Scientist: The target is an HTH LytTR-type domain-containing protein: MHILSVTSCPDGLSGIYNLSVDAVNYMEGDSAQRRVVIYTLTDVFYMPGSIKFWQTALNNSGYAFADIDRNILVNSANVKLLDSDKKEAYFDYEIKKQSQRCGIAFHKYKVHELFIRTFNPDVVIR

The starting binder is a nanobody: QVQLVESGGGLVQAGGSLRLSCAASGSDLSGNIVGWYRQAPGKQRELVAAILYGNFKAYADSVKGRFTLSRDNAKNTVYLQMNSLKPEDTAVYYCNVDADDSYWGQGTQVTVSS

Co-folded model of the target and the binder:
Amino acid sequence: MHILSVTSCPDGLSGIYNLSVDAVNYMEGDSAQRRVVIYTLTDVFYMPGSIKFWQTALNNSGYAFADIDRNILVNSANVKLLDSDKKEAYFDYEIKKQSQRCGIAFHKYKVHELFIRTFNPDVVIR
Amino acid sequence: QVQLVESGGGLVQAGGSLRLSCAASGSDLSGNIVGWYRQAPGKQRELVAAILYGNFKAYADSVKGRFTLSRDNAKNTVYLQMNSLKPEDTAVYYCNVDADDSYWGQGTQVTVSS
């Protein structure tokens, strides 16, 4: 299990928090500010760097993070449901209007679906 | 200009093996999604295996355990080792690279006789 050193605000004024990688649902790149925004089920955190850097670092550390769309990096282990019609990834099995979700690049959906199914066989495909 | 050249197809008896190669020019395979697809007569093209997110390998259920992907970055080439071949593996196999655009090779025929 690995821990990320993150902040709870974008400018670092919150100080440093320890966040388990297992709690990360997805990251969103902010290239203008050279940082990533980290989404857990309930909270938002920040750390410096790029999506490419963190995908490389995490995937060389035993995780399977997928860059399913531009500037979006998903923790495959936390994806609960894939909607093949809408091309979306969800982090809950019961989908509501406000459910956290990430769009998947349409022309690459099948390869991302295959990857997520491979590394998270409990994912529901609908 | 990106060019993909598949090779290694042919006729083989059931239970046999083949190794397909996809050599690329004009694009670095190591930084992109590289996939093998196949299309049998009268059927839609299907994804067989892919290398993505750096060096992760994913396989369709129908080939898992029998097919193995590998990459030689020095040769800018991806290989598909196909073992325990079955007649239902008969198809034209295509290499695909998803970089800024999607590029396809011309395909290589694999025929598995019973």

With each chain numbered sequentially, how does it sit?

Colleague: Binder Ile33, Leu47, Leu52, Phe56 and Ala58 cover a helical face formed by target Val111, Leu114, Phe115, Thr118 and Phe119. Binder Asp61 forms a salt bridge with target Arg117. Nothing here has been made or tested; structures and outcomes alike are computed.

Scientist: Binder Phe56 rests on target Asn59, Ala64, Phe115 and Phe119, while binder Gly31, Lys57 and Ala99 make little or no contact. Do Gly31Asn, Phe56Arg, Lys57Thr and Ala99Ser reduce affinity?

Colleague: No, predicted affinity increases. Arg56 hydrogen-bonds to target Tyr63's backbone, and Asn31 gains a backbone hydrogen bond with target Lys52. Polar groups may suit the interface's rim. This becomes the template, the design that further mutations build on.

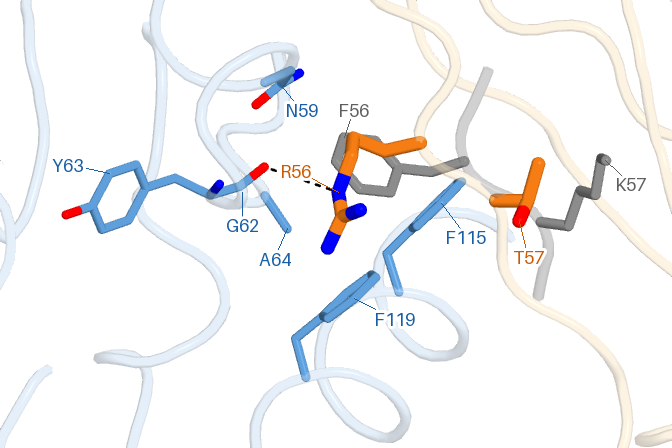
Phe56Arg and Lys57Thr (old side chains gray, new orange) with target Asn59, Tyr63 and Phe119 (blue). Dashes in these pictures mark polar contacts in a single prediction; a bond that most other predictions lack is treated as absent in the text.

Scientist: Binder Asp98 now hydrogen-bonds to target His107 and lies against Lys108. Is binding preserved with Gly54Asn, Thr57Gln and Asp98Asn?

Colleague: No, it's predicted to fall sharply. Asn98 loses that bond, and the other two only graze the target. Removing a negative charge beside target Lys108 may contribute.

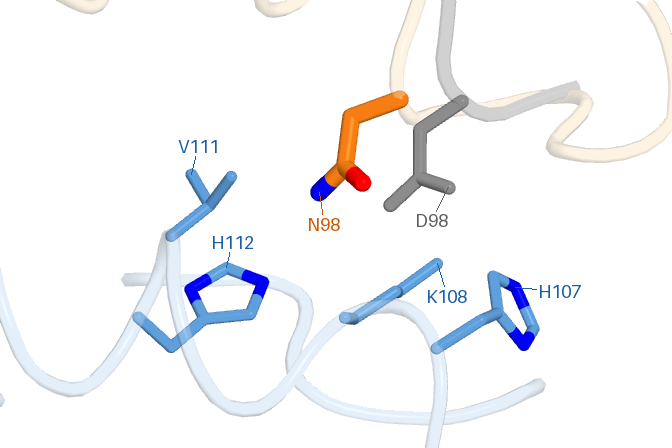
Asp98Asn with target His107 and Lys108.

Scientist: Binder Leu52 meets target Ala66 and Phe115, and binder Tyr53 hydrogen-bonds to target Thr56 and Asn59. Are Leu52Asn, Tyr53Ser and Gly54Asn positive, negative or null for affinity?

Colleague: Positive, by prediction, and this becomes the template. Asn52 retains target Phe115, Ser53 disengages, and Asn54 hydrogen-bonds to target Asn60. Asn54 lacked that bond in the previous step, so its smaller neighbours may help it settle.

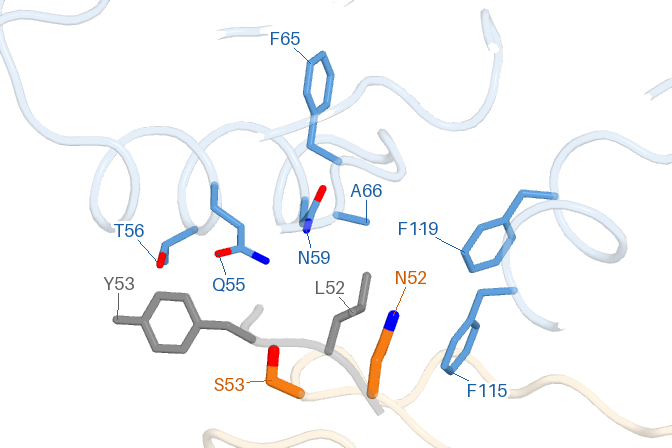
Leu52Asn and Tyr53Ser with target Thr56, Asn59 and Phe115.

Scientist: Binder Ala50 sits against target Phe115, which binder Ile51 brushes. Rate Ala50Tyr, Ile51Arg, Asn54Phe and Tyr59Asp: helps, hurts or neutral?

Colleague: Hurts badly in the prediction, with no reliable pose. Bulk at binder position 50 may crowd the helix, but there are no contacts to confirm it.

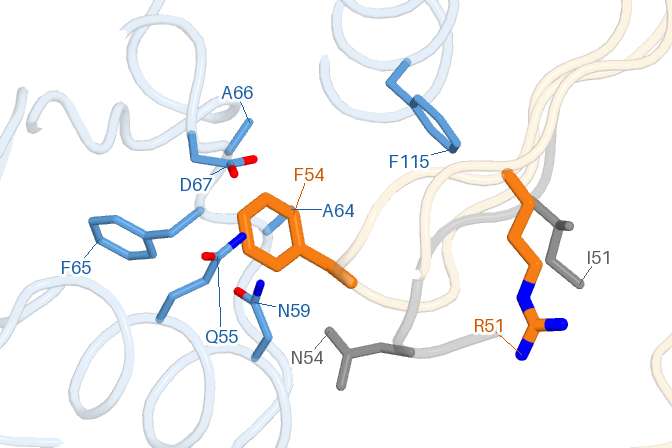
Asn54Phe and Ile51Arg overlaid on the template's pose, with target Asn59 and Phe115.

Scientist: Binder Ile33 spans target Val111 and Phe115, and binder Ser99 meets target His107 and Lys108. Do Ile33Val, Asn54Pro, Tyr59Asn and Ser99Asn reduce affinity?

Colleague: Yes, computed affinity drops steeply. The shorter Val33 misses target Phe115, Pro54 loses the bond to target Asn60, and Asn99 comes away. These losses probably add up.

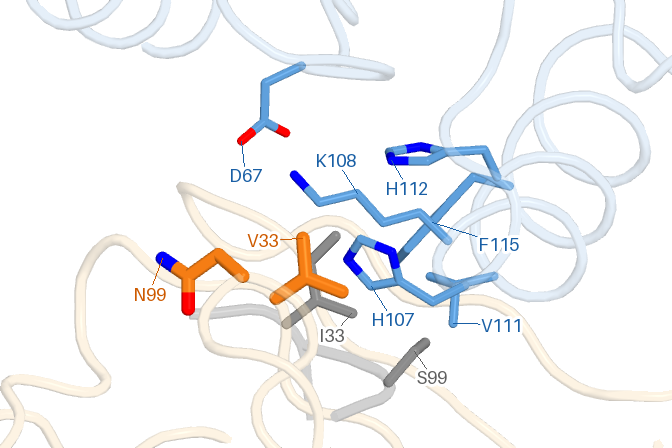
Ile33Val and Ser99Asn with target His107, Val111 and Phe115.

Scientist: Binder Ala58 nestles among target Leu114, Phe115 and Thr118. Is binding preserved with Ile33Leu, Ala58Ser and Ser99Gly?

Colleague: No, expected binding is much weaker, although Ser58 hydrogen-bonds to target Thr118. A hydroxyl may be costly in this largely hydrophobic spot, and Gly99 gives up most of serine's contact.

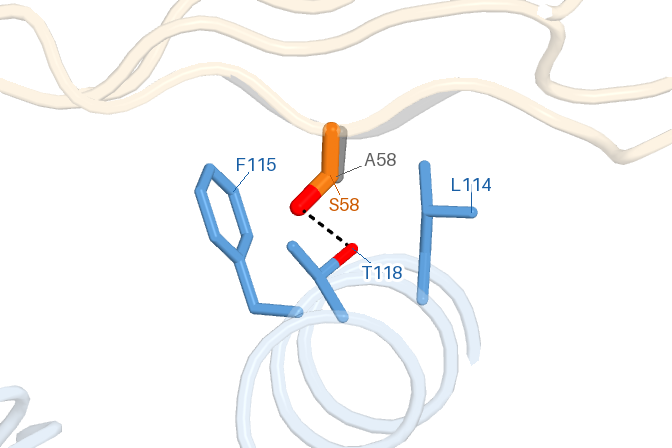
Ala58Ser with target Leu114, Phe115 and Thr118.

Scientist: Binder Asn52 touches target Phe115, and binder Arg56 target Phe119. Are Asn52Gly, Arg56Ile, Asp98Asn and Ser99Ala positive, negative or null?

Colleague: Strongly negative, as modelled. Ile56 adds target Asn59, Ala64 and Phe115, but Gly52 and Ala99 loosen their hold. The extra packing apparently cannot offset the other changes.

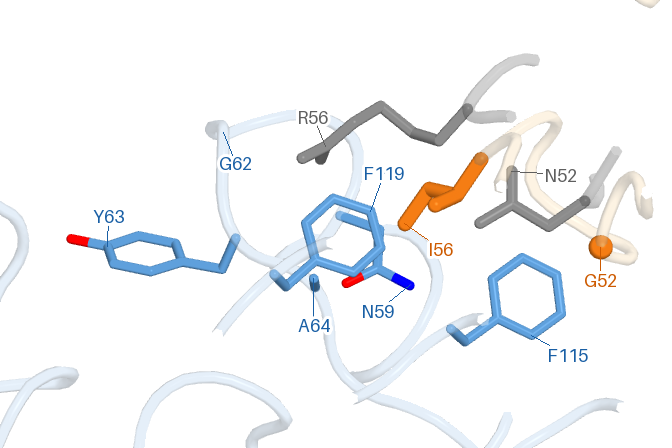
Arg56Ile and Asn52Gly with target Ala64, Phe115 and Phe119.

Scientist: Binder Ala50 and Ala58 both meet target Phe115. Do Ala50Pro, Ala58Val and Tyr59Val help, hurt or neither?

Colleague: They greatly hurt predicted binding. Pro50 adds target Val111 and Leu114, but binder Ile33 loses target Phe115 and binder Leu47 loses target Lys110. Larger residues may prop the surfaces apart.

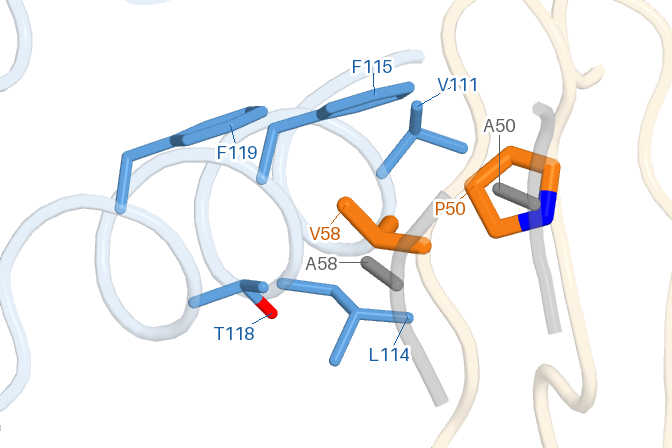
Ala58Val and Ala50Pro with target Val111, Leu114 and Phe115.

Scientist: Binder Ile33 has hydrophobic partners, target Val111 and Phe115. Do Ile33Arg, Ile51Leu, Arg56Lys and Tyr59His reduce affinity?

Colleague: Yes, modelled affinity decreases. Arg33 makes a salt bridge with target Asp67 but also approaches target Lys108, where repulsion may cancel the benefit.

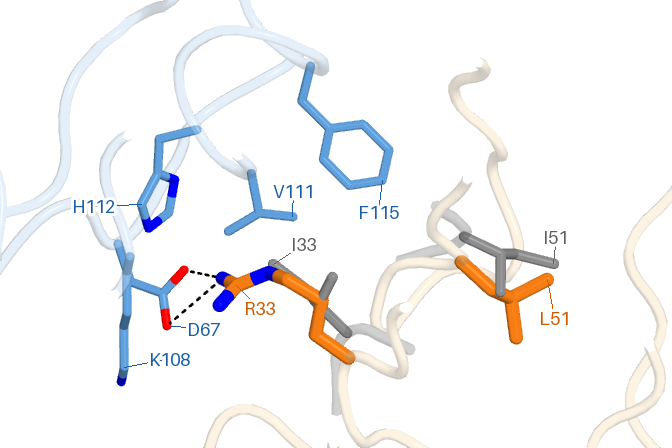
Ile33Arg and Ile51Leu with target Asp67, Lys108 and Phe115.

Scientist: Binder Ile33 and Ala50 share target Phe115. Is binding preserved with Ile33Phe, Ala50Gly, Tyr59Val and Ser99Trp?

Colleague: No, it's predicted to be far weaker. Phe33 keeps isoleucine's partners, Gly50 only skims the helix, and Trp99 trades target His107 for Val111. Added rings may not replace alanine's close fit.

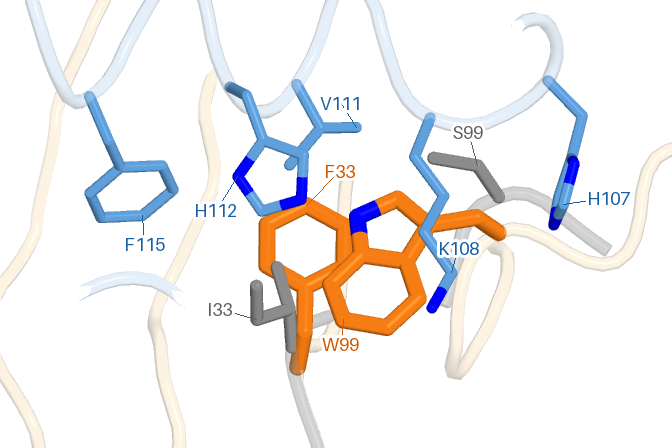
Ser99Trp and Ile33Phe with target Lys108, Val111 and Phe115.

Scientist: Binder Ala58 contacts target Leu114, Phe115 and Thr118, while binder Tyr59 and Asp98 touch the target lightly. Are Ala58Thr, Tyr59Trp and Asp98Glu positive, negative or null?

Colleague: Negative, by prediction. Thr58 hydrogen-bonds to target Thr118 and Leu114's backbone, yet packing against target Lys110 and His107 is lost elsewhere. The branched side chain may shift the binder.

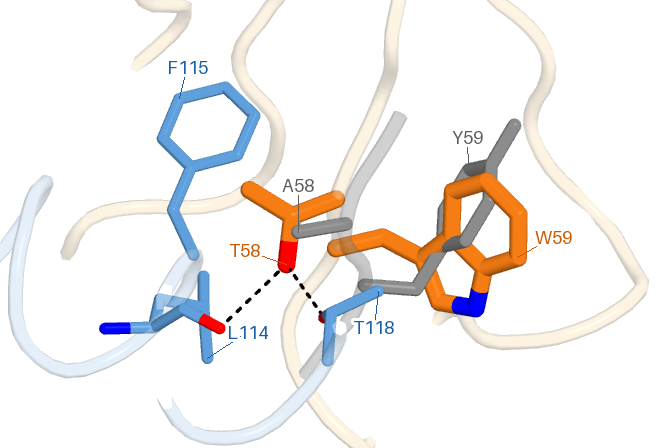
Ala58Thr and Tyr59Trp with target Leu114 and Thr118.

Scientist: Binder Ser99 lies against target His107 and Lys108. Rate Ile33Leu, Tyr59Gln and Ser99Leu: helps, hurts or neutral?

Colleague: Hurts, as computed. Leu33 and Gln59 keep their predecessors' contacts, but Leu99 holds none steadily. Leucine may fit this polar edge poorly.

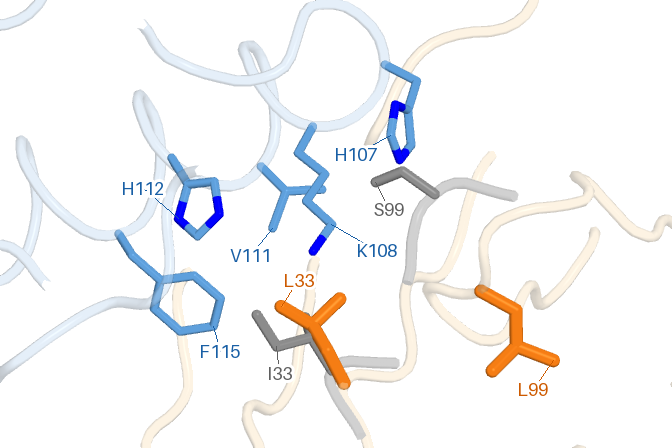
Ile33Leu and Ser99Leu with target His107, Lys108 and Val111.

Scientist: Binder Ala50 abuts target Phe115, and binder Asn54 bonds to target Asn60. Do Ala50Phe, Ile51Leu, Asn54Asp and Arg56Lys reduce affinity?

Colleague: Yes, expected affinity falls a long way. Asp54 and Lys56 hydrogen-bond to target Asn59, but the Asn60 bond goes. Phe50 covers target Phe115, perhaps displacing binder Ile33 and Ala58, which both lose it.

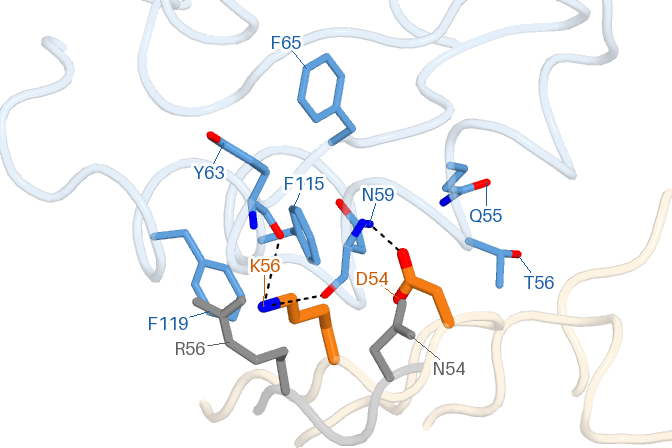
Arg56Lys and Asn54Asp with target Asn59, Tyr63 and Phe119.

Scientist: Binder Ala58 faces target Leu114 and Phe115. Is binding preserved with Ile33Val, Ala58Asp, Asp98Gln and Ser99Asp?

Colleague: No, predicted binding is greatly reduced, and the placement is too uncertain to read contacts. Burying Asp58's charge against hydrophobic residues is one plausible cause.

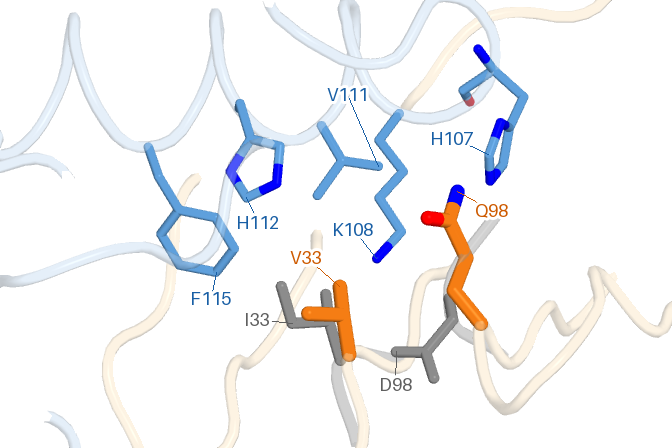
Ile33Val and Asp98Gln overlaid on the template's pose, with target Lys108 and Val111.

Scientist: Binder Asn54 engages target Asn59 and Asn60. Are Asn54Gly, Thr57Lys, Asp98Asn and Ser99Ala positive, negative or null?

Colleague: Negative, as modelled. Ala99 keeps serine's partners, but Gly54 has no amide for target Asn60, and binder Ile33 slips off target Val111. Either loss could matter.

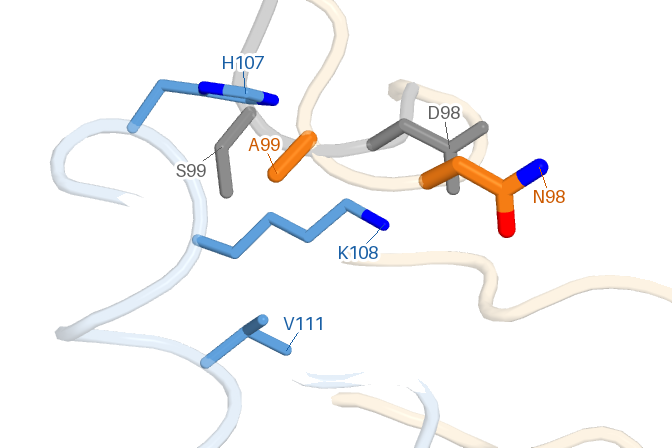
Ser99Ala and Asp98Asn with target His107 and Lys108.

Scientist: Binder Ala50, Asn52 and Ala58 all touch target Phe115. Do Ala50Pro, Asn52Met and Ala58Asp help, hurt or neither?

Colleague: They hurt computed binding severely, leaving no dependable pose to inspect. Added bulk and charge around that ring may be responsible.

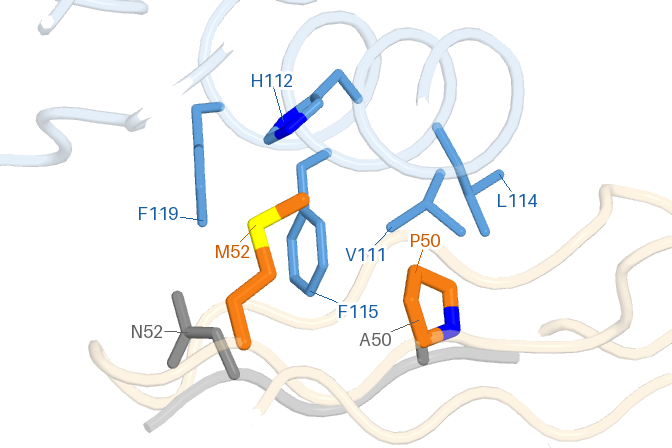
Asn52Met and Ala50Pro overlaid on the template's pose, with target Leu114 and Phe115.

Scientist: Binder Arg56 leans on target Phe119, and binder Asp100 has no steady partner. Do Asn54Gly, Arg56Phe, Ser99Ala and Asp100Arg reduce affinity?

Colleague: Yes, predicted affinity decreases. Phe56 keeps target Phe119, but Gly54, Ala99 and Arg100 make no lasting contact. Releasing both edges of the interface probably costs binding.

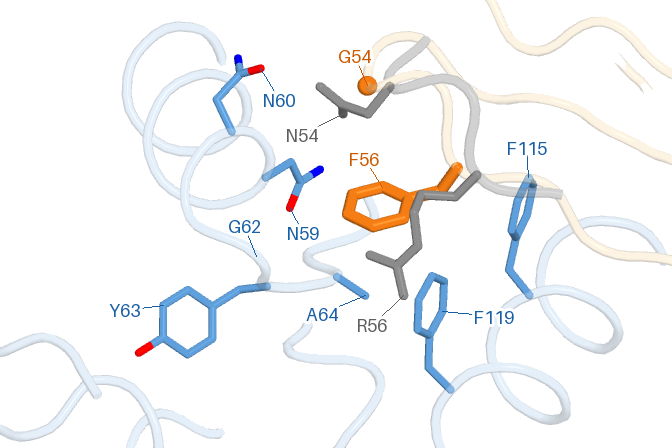
Arg56Phe and Asn54Gly with target Asn59, Asn60 and Phe119.

Scientist: Binder Ile51 grazes target Phe115, and binder Asn52 rests on it. Is binding preserved with Ile51Lys, Asn52Ile, Arg56Ile and Ser99Gly?

Colleague: No, it's expected to be far weaker, with no trustworthy pose to explain why. Position 51 usually points into a nanobody's core, so a charge there might disturb the fold.

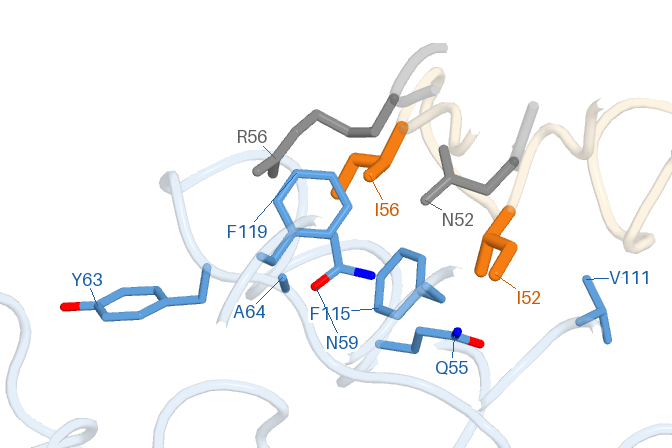
Arg56Ile and Asn52Ile overlaid on the template's pose, with target Phe115 and Phe119.

Scientist: Which design comes out best?

Colleague: The template from the third step: QVQLVESGGGLVQAGGSLRLSCAASGSDLSNNIVGWYRQAPGKQRELVAAINSNNRTAYADSVKGRFTLSRDNAKNTVYLQMNSLKPEDTAVYYCNVDSDDSYWGQGTQVTVSS

It carries Gly31Asn, Leu52Asn, Tyr53Ser, Gly54Asn, Phe56Arg, Lys57Thr and Ala99Ser. Its predicted binding is far better than the starting design's, with moderate confidence in the interface.

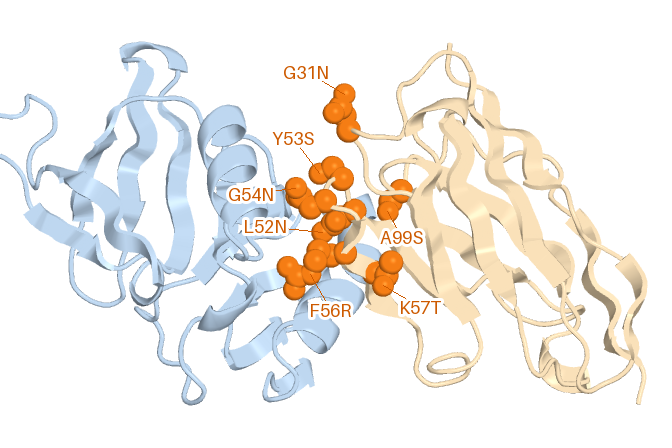
The final complex, with the target pale blue, the binder pale orange and the changed side chains as orange spheres.

Scientist: What does this target want from a binder?

Colleague: The predictions favor a close fit around target Phe115 and its helix. On the binder, that means aliphatic Ile33 and Leu47, small Ala50 and Ala58, and compact Asn52. Around the rim they favor polar residues: binder Asn54 at target Asn60, binder Arg56 at target Phe119, binder Asp61 at target Arg117, and binder Ser99 at target His107 and Lys108.

They disfavor enlarging binder positions 50 and 58, placing charge at 33, 51 or 58, and removing the amide at 54. Every step combines mutations, and Leu47 and Asp61 are never varied, so these preferences are inferences. Still, a new hydrogen bond or salt bridge repeatedly fails to improve predicted binding when packing along the helix is lost.